# Reshaping a nanobody interface, substitution by substitution

The target is a reverse transcriptase zinc-binding domain-containing protein from Brachypodium distachyon.

Target sequence, possibly a single domain of the protein: MDEDINHLMLGCVVSRQIWFSVLDRWEKREWVPGALSTMADWWPSLDAGGRKNRRNLNTAVTLVCWSIWKHRNAVVFDGATPSVSQVLRVISQEGDAWPRQRAS

Starting nanobody, numbered sequentially along the chain: QVQLQESGGGLVQAGGSLRLSCTTSGLTDDNNIISWFRQAPGEEREFVGAILTILGNLDYADSVKGRFTISRDNAKNTFYLQMNSLKTEDTAVYYCAALPIIIDGGVELEDYWGQGTQVTVSS

Predicted starting complex, target first:
């Protein structure tokens, strides 16, 4: 797998489907990155609405990135089949900080 | 600037143990993926394991699960790879790598690599 980080995180078909599903669940479809987006431009452009919300958003985005990165390693090094649903399942299991549902 | 330096490689008998160290500098935020990779002569680089520093999440290649453990120093600038039950197949140059996610408050996402340390497992 080629190691362009922006392609891995935002540009490839699997990652684009993951981000669409995650951002739709967060009720932030307007945040869906374009195919040529970069992490350095896209991530800071997201309007979290405050420092606590920014910290929560950064954690959630980090967990999605970590889950994509782990899945890439499983595919490349352990022979796993690419699976959007498996990544979404992992994200859901790890995602107690999802910004959509911060009911407190 | 981010710099990584591995140490602790050497010759060890099969069934033995060895601990590698990766000393980091330039990581100003604790949001990084710190990884270990290895490469034997004539083979492609192979993922060994990783830690997401901000949350402590770990991941290991199937070939090393249960035998290798990643941990970090209390000073938080040194990462360890504890390798137990070593096999001759573990012979390789081991590399530490960093993918800083946030550094100095900005998104970074660039890979940085150490120069590697040789591990040789004899039968």
């Amino acid at each position: 797998m080629d190691e362009d980080i922006n392609h891995l995180m935002l540009g490839c078909v699997v990652s684009r489907q993951i981000w669409f599903s995650v951002l739709d669940r967060w009720e932030k479809r307007e945040w869906v990155p374009g195919a040529l987006s970069t992490m350095a431009d896209w991530w800071p452009s997201l309007d979290a609405g405050g420092r606590k919300n920014r910290r929560n958003l950064n954690t959630a985005v980090t967990l999605v990135c970590w889950s994509i990165w782990k899945h890439r390693n499983a595919v490349v090094f352990d022979g796993a089949t690419p699976s959007v649903s498996q990544v979404l399942r992992v994200i859901s299991q790890e995602g107690d900080a999802w910004p959509r549902q911060r009911a407190s | 600037q981010v710099q990584l330096q591995e140490s602790g490689g050497g010759l060890v008998q099969a069934g033995g143990s060895l601990r590698l160290s990766c000393t980091t500098s330039g990581l100003t935020d604790d949001n990084n993926i710190i990884s270990w990779f290895r490469q034997a002569p004539g083979e492609e680089r192979e993922f060994v394991g990783a830690i997401l520093t901000i949350l402590g999440n770990l991941d290991y290649a199937d070939s090393v699960k249960g035998r290798f453990t990643i941990s970090r120093d209390n000073a938080k600038n040194t990462f360890y790879l504890q390798m137990n039950s070593l096999k001759t197949e573990d012979t390789a140059v081991y590399y530490c790598a960093a993918l800083p996610i946030i550094i100095d408050g900005g998104v970074e996402l660039e890979d940085y690599w150490g120069q590697g340390t040789q591990v040789t497992v004899s039968s």

All structures and binding outcomes here are computed rather than measured.

## Step 1: I33L, N57L and L99A

The binder's Ile33, in CDR1, rests against target Trp66 and Trp69. Its Asn57, in CDR2, also meets target Trp66, and its Leu99, in CDR3, touches target Ile5. Should we expect I33L, N57L and L99A to leave binding intact, or change it?

Result: Change it, much for the worse, by prediction. The variant cannot be placed reliably on the target, so its contacts are unknown. Alanine may give up useful hydrophobic packing, but no single substitution can be blamed. We keep the starting design.

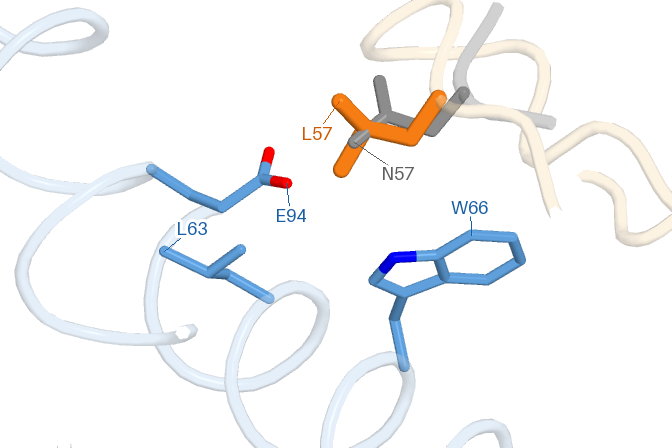
N57L is shown with the old side chain in gray, the new one in orange, and target Leu63, Trp66 and Glu94 in blue. In every panel, a dashed line is a polar contact in that particular model; only those that persist from model to model count as bonds in the text.

## Step 2: I51M, L109M and D111H

Binder Ile51, in CDR2, only grazes target Trp66. In CDR3, Leu109 lies against target Ile5 and Met39, while Asp111 sits near another negative charge, target Glu3. What's the verdict on I51M, L109M and D111H?

Result: Favourable: predicted binding improves. The methionines keep their predecessors' contacts, and binder His111 lightly touches target Ile5 and Trp69. Relief of charge repulsion is a plausible reason, though D111H is not tested alone. All three substitutions are carried forward.

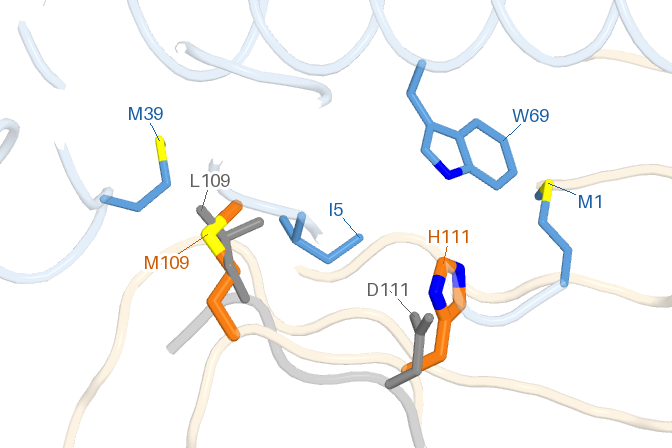
L109M and D111H appear with target Met1, Ile5, Met39 and Trp69.

## Step 3: I33Y, D59Y and I101F

Binder Ile33 contacts target Trp66 and Trp69, CDR2's Asp59 lies along target Trp66 and Lys70, and CDR3's Ile101 meets target Trp43 and Thr62. Can you tell me whether binding gets worse or better with aromatic rings at all three positions?

Result: Much worse, the prediction says. No dependable bound arrangement emerges. The rings may be too bulky for places where smaller side chains already reach the target.

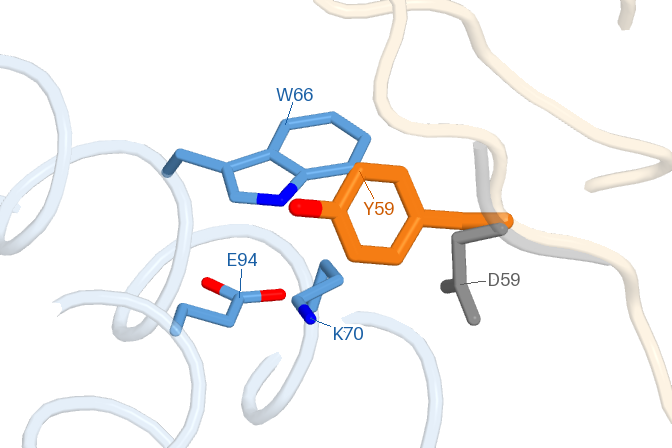
D59Y is overlaid on the earlier design's pose, beside target Trp66, Lys70 and Glu94.

## Step 4: L58W, D59E and E110K

In CDR2, Leu58 skims target Trp66, while Asp59 rests against target Trp66 and Lys70. CDR3's Glu110 hardly reaches target Ile5. Should we expect L58W, D59E and E110K to preserve binding, or change it?

Result: Change it, for the worse, as modelled. Each new side chain keeps its predecessor's contacts, and even the large binder Trp58 stays marginal. The contacts do not explain the loss.

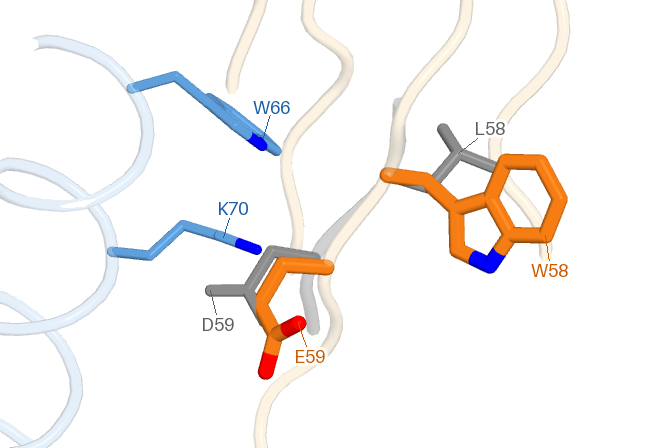
D59E and L58W are drawn with target Trp66 and Lys70.

## Step 5: I33V, L58D and I102L

Binder Ile33 sits against target Trp66 and Trp69, binder Leu58 brushes target Trp66, and CDR3's Ile102 touches target Trp43. What's the verdict on I33V, L58D and I102L?

Result: Unfavourable, with weaker predicted binding. The contact partners stay the same, leaving the cause unclear. Valine is one carbon smaller than isoleucine and may fill the space against the target's tryptophans less snugly.

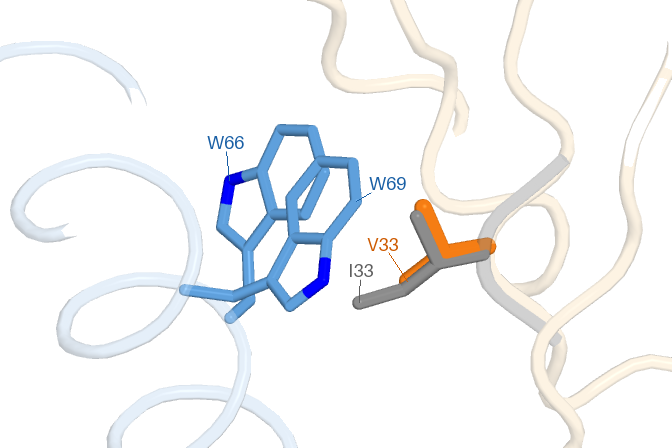
I33V is shown beside target Trp66 and Trp69.

## Step 6: N57H and L58N

Binder Asn57 leans on target Trp66, which its CDR2 neighbour Leu58 scarcely reaches. Can you tell me, please, whether binding gets worse or better with N57H and L58N?

Result: Most likely neither, by prediction. Binder His57 keeps the contact with target Trp66 and adds a hydrogen bond to target Glu94, while binder Asn58 remains peripheral. The new bond may only repay the cost of displacing water from its partners. The step 2 variant remains the best design so far.

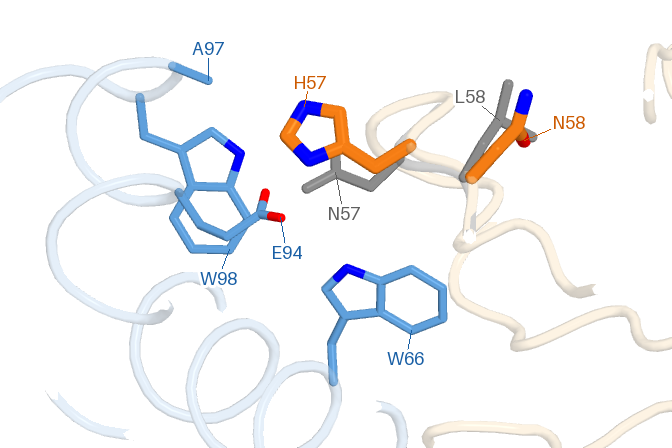
N57H and L58N appear with target Trp66, Glu94, Ala97 and Trp98.

## Step 7: S35P, L58D and D59E

Binder Ser35, in CDR1, touches target Trp69. In CDR2, Leu58 grazes target Trp66, and Asp59 contacts target Trp66 and Lys70. Should we expect S35P, L58D and D59E to leave binding intact, or change it?

Result: Change it, with a large predicted loss and no trustworthy model of the complex. Proline restricts the backbone and removes a hydrogen bond donor, so it may distort the binder's strand here. However, both other substitutions have already appeared in weaker variants.

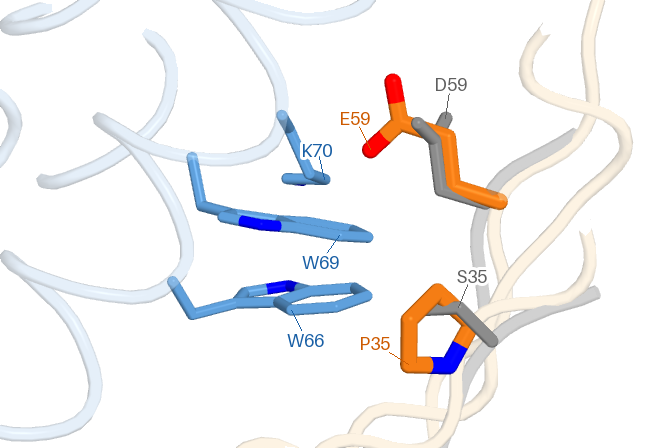
D59E and S35P are laid onto the earlier design's pose, with target Trp66, Trp69 and Lys70.

## Step 8: L52V and L99S

Binder Leu52, in CDR2, nestles against target Thr62 and Trp66, and binder Leu99 meets target Ile5. What's the verdict on shortening both, with L52V and L99S?

Result: Strongly unfavourable, with far weaker predicted binding. The variant's position on the target is too uncertain to give contacts. Both substitutions remove hydrophobic surface, which probably leaves the target's nonpolar side chains less well covered.

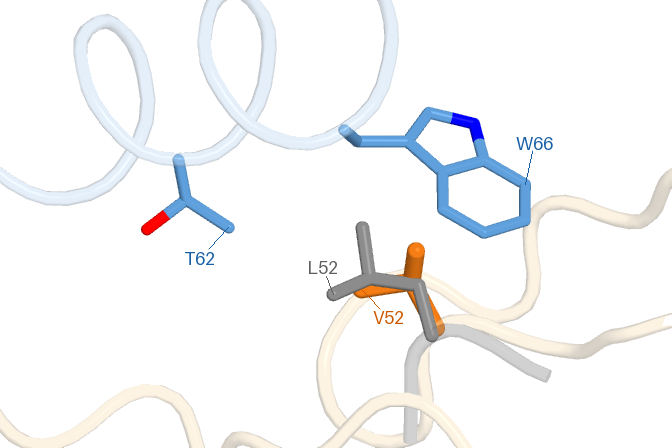
L52V is drawn with target Thr62 and Trp66.

## Step 9: N31D, A50S and D59I

Binder Asn31, in CDR1, hydrogen bonds to target Thr62. In CDR2, Ala50 fits against target Trp66 and Trp69, and Asp59 against target Trp66 and Lys70. Does binding get worse or better with N31D, A50S and D59I?

Result: Far worse, as computed. Binder Asp31 keeps the hydrogen bond and also presses against target Thr62. Binder Ser50 still touches target Trp66 and now hydrogen bonds to target Trp69, while binder Ile59 keeps the old partners. These contacts hardly explain the drop. Possible costs are burying a hydroxyl and removing a negative charge beside target Lys70.

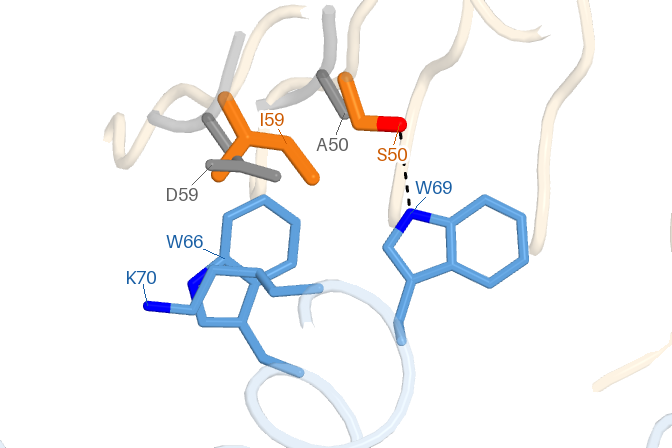
D59I and A50S are shown with target Trp66, Trp69 and Lys70.

## Step 10: N31Y and L55R

Binder Asn31 has its hydrogen bond to target Thr62, while CDR2's Leu55 only brushes target Thr59. Should we expect N31Y and L55R to leave binding intact, or change it?

Result: Change it, for the better, by prediction. Binder Tyr31 trades the hydrogen bond for packing against target Asn58 and Thr62. Binder Arg55 lies along target Leu63 and hydrogen bonds to the backbone of target Glu94. In CDR3, Ile101 exchanges target Trp43 for Cys65, and Met109 gains target Asn6.

A broad ring and a long side chain with a polar tip probably suit these partly polar surfaces, though their contributions cannot be separated. Both substitutions join the best design so far.

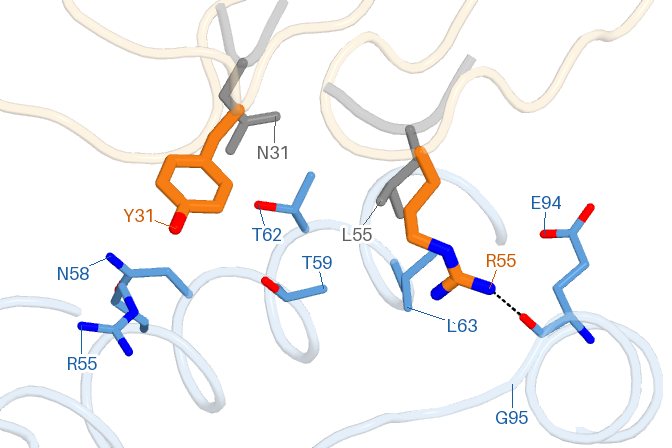
The binder's N31Y and L55R appear with target Asn58, Thr59, Thr62, Leu63 and Glu94.

## Step 11: L52I and L99F

Binder Leu52 now contacts target Thr62, Leu63 and Trp66, and binder Leu99 spans target Ile5 and Trp69. What's the verdict on L52I and L99F?

Result: Unfavourable, with much weaker modelled binding. Binder Ile52 loses target Leu63, while binder Phe99 adds target Met9. Elsewhere, binder Val107 gains target Trp43, but binder Asp62 and Met109 lose their packing against target Asp78 and Asn6, respectively. Isoleucine branches closer to the backbone than leucine and may fit poorly, or the new ring may displace its neighbours.

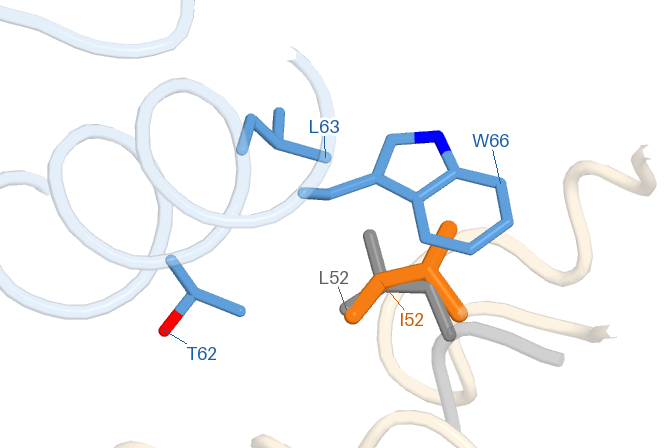
L52I is shown beside target Thr62, Leu63 and Trp66.

## Step 12: L52V, L99W and H111N

Binder Leu52 touches target Thr62, Leu63 and Trp66, while binder Leu99 and His111 both rest against target Ile5 and Trp69. Can you tell me whether binding gets worse or better with L52V, L99W and H111N?

Result: Worse, the prediction suggests. Binder Val52 loses target Thr62, binder Trp99 keeps the old partners, and binder Asn111 merely grazes target Ile5. Binder Met109 also loses target Met9. The smaller side chains probably sacrifice packing that new contacts elsewhere, with target Thr59 and Trp43, cannot replace.

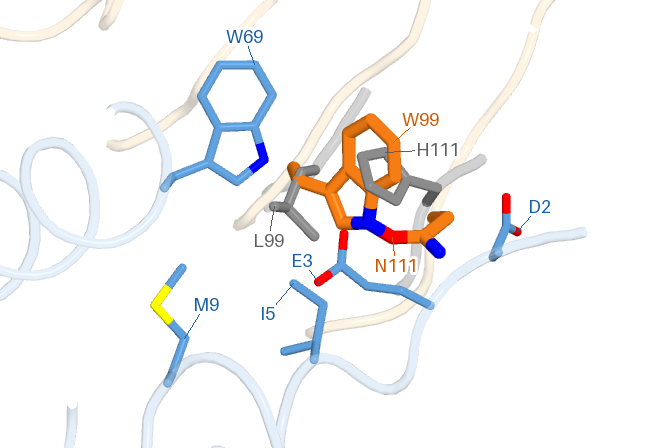
L99W and H111N are drawn with target Asp2, Glu3, Ile5, Met9 and Trp69.

## Step 13: Y31V and I54Y

Binder Tyr31 covers target Asn58 and Thr62, while CDR2's Ile54 just reaches target Thr59 and Thr62. Should we expect Y31V and I54Y to preserve binding, or change it?

Result: Change it, greatly for the worse, as modelled. Binder Val31 only skims target Thr62, and binder Tyr54 settles against target Thr59. The nanobody shifts, its Arg55 leaves target Leu63, and its CDR3 contacts rearrange. Removing one ring, adding the other, or both may unseat it.

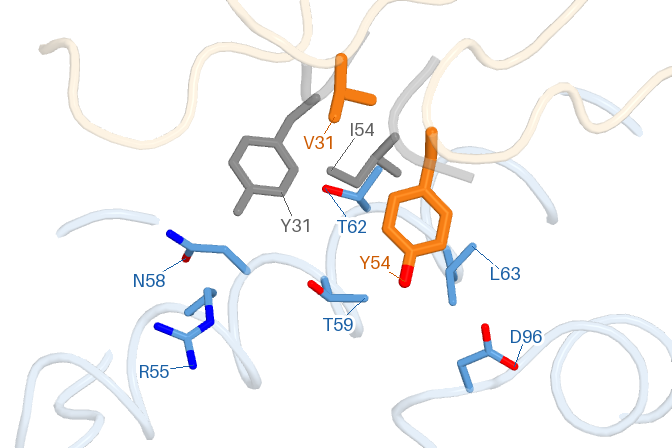
Y31V and I54Y appear with target Asn58, Thr59, Thr62 and Leu63.

## Step 14: Y31N, M109L and H111D

Binder Tyr31 meets target Asn58 and Thr62. In CDR3, Met109 lies among target Ile5, Asn6, Met9 and Met39, and His111 touches target Ile5 and Trp69. What's the verdict on returning all three to their starting residues?

Result: Very unfavourable, with far weaker binding expected. Binder Asn31 regains its hydrogen bond to target Thr62 but lacks the contact with target Asn58. Binder Leu109 loses target Asn6 and Met9, and binder Asp111 only brushes target Met1 and Asp2. Other CDR3 contacts change too, including a new salt bridge from binder Asp104 to target Arg54. The lost packing probably outweighs those polar gains.

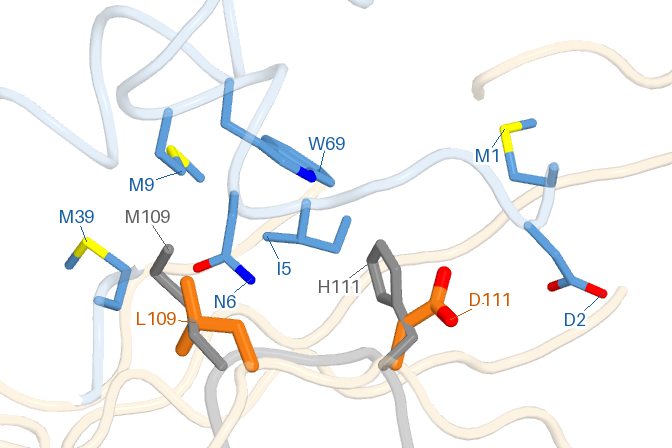
M109L and H111D are shown with target Met1, Asp2, Ile5, Asn6, Met9, Met39 and Trp69.

## Step 15: Y31H, N57S and D59G

Binder Tyr31 rests on target Asn58 and Thr62. Binder Asn57 and Asp59 both contact target Trp66, and the aspartate also meets target Lys70. Can you tell me, please, whether binding gets worse or better with Y31H, N57S and D59G?

Result: Most likely neither, as computed. Binder His31 keeps tyrosine's partners, adds target Thr59 and hydrogen bonds to target Thr62. Binder Ser57 still contacts target Trp66, which binder Gly59 hardly reaches. Histidine's gains may offset glycine's losses, or the aspartate may contribute little. We stay with the step 10 design.

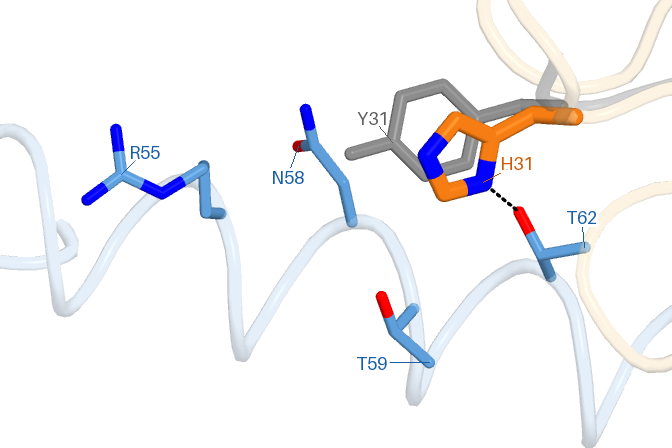
Y31H is drawn beside the target's Arg55, Asn58, Thr59 and Thr62.

## Step 16: M51F and L99M

Binder Met51 lightly touches target Trp66, and binder Leu99 bridges target Ile5 and Trp69. Should we expect M51F and L99M to leave binding intact, or change it?

Result: Leave it about intact, by prediction. Binder Phe51 stays marginal, and binder Met99 keeps target Trp69 but loses target Ile5. Binder Tyr31 gains hydrogen bonds to target Thr59 and the backbone of target Arg55, while binder Ile101 and Met109 lose some packing. These changes plausibly cancel, and neither substitution is kept.

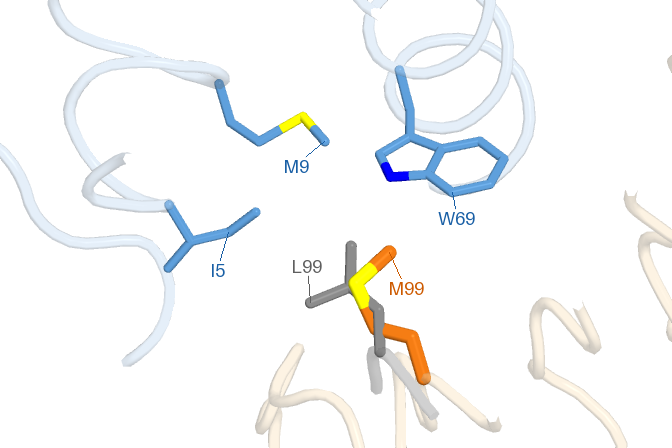
L99M appears with target Ile5, Met9 and Trp69.

## Step 17: Y31Q, D59Q and I101Y

Binder Tyr31 contacts target Asn58 and Thr62, binder Asp59 meets target Trp66 and Lys70, and binder Ile101 fits against target Thr62 and Cys65. What's the verdict on Y31Q, D59Q and I101Y?

Result: Unfavourable, with a steep fall in predicted binding. No reliable complex emerges, so any explanation is tentative. As in step 3, a ring at binder position 101 may crowd the interface, and losing the ring at 31 may add to the cost.

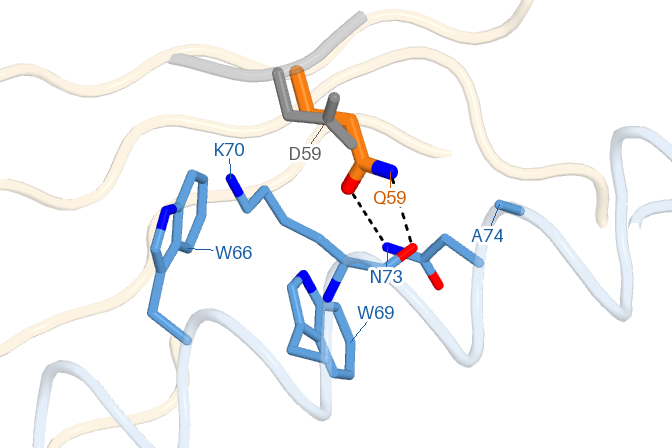
D59Q is shown with target Trp66, Trp69, Lys70, Asn73 and Ala74.

## What does this target want from a binder?

The best design overall comes from step 10. It carries N31Y, I51M, L55R, L109M and D111H, has a confidently modelled interface, and is predicted to bind far better than the starting nanobody.

Final sequence: QVQLQESGGGLVQAGGSLRLSCTTSGLTDDYNIISWFRQAPGEEREFVGAMLTIRGNLDYADSVKGRFTISRDNAKNTFYLQMNSLKTEDTAVYYCAALPIIIDGGVEMEHYWGQGTQVTVSS

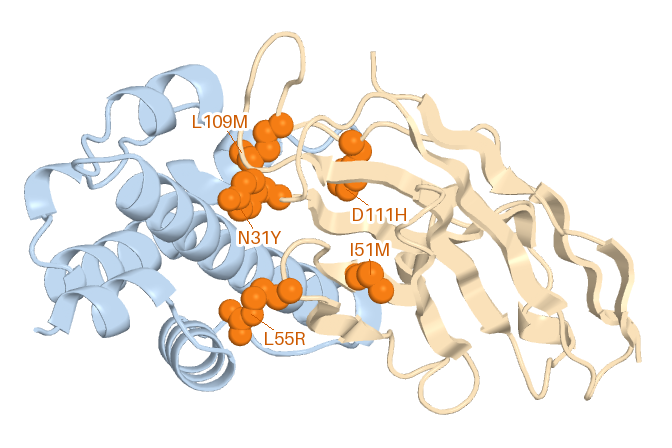
The final complex shows the target in pale blue and the binder in pale orange, with side chains that differ from the start as orange spheres.

The predictions favour close, largely hydrophobic coverage of the target's helical surface around Trp66 and Trp69. Binder Ile33, Ala50, Leu52 and Leu99 supply it, while framework Phe37 and Phe47 extend it to target Phe77. Leucine looks safest at binder position 52, and methionine appears tolerable at 99. Binder positions 57 and 59 also touch target Trp66 but allow some variation, including serine and glycine, respectively, alongside His31.

Around this centre, the predictions favour a ring at binder position 31, tyrosine or perhaps histidine, and an arginine at 55 that reaches target Leu63 and the backbone of target Glu94. In CDR3, they favour isoleucines at 101 to 103, a flexible methionine at 109, and histidine over aspartate at 111, near the target's acidic N-terminus.

They argue against proline at binder position 35, aromatic rings at 33, 99 or 101, and very small side chains at 99. An extra hydrogen bond or salt bridge does not ensure better predicted binding. Because every step combines substitutions, these preferences for individual positions remain inferences.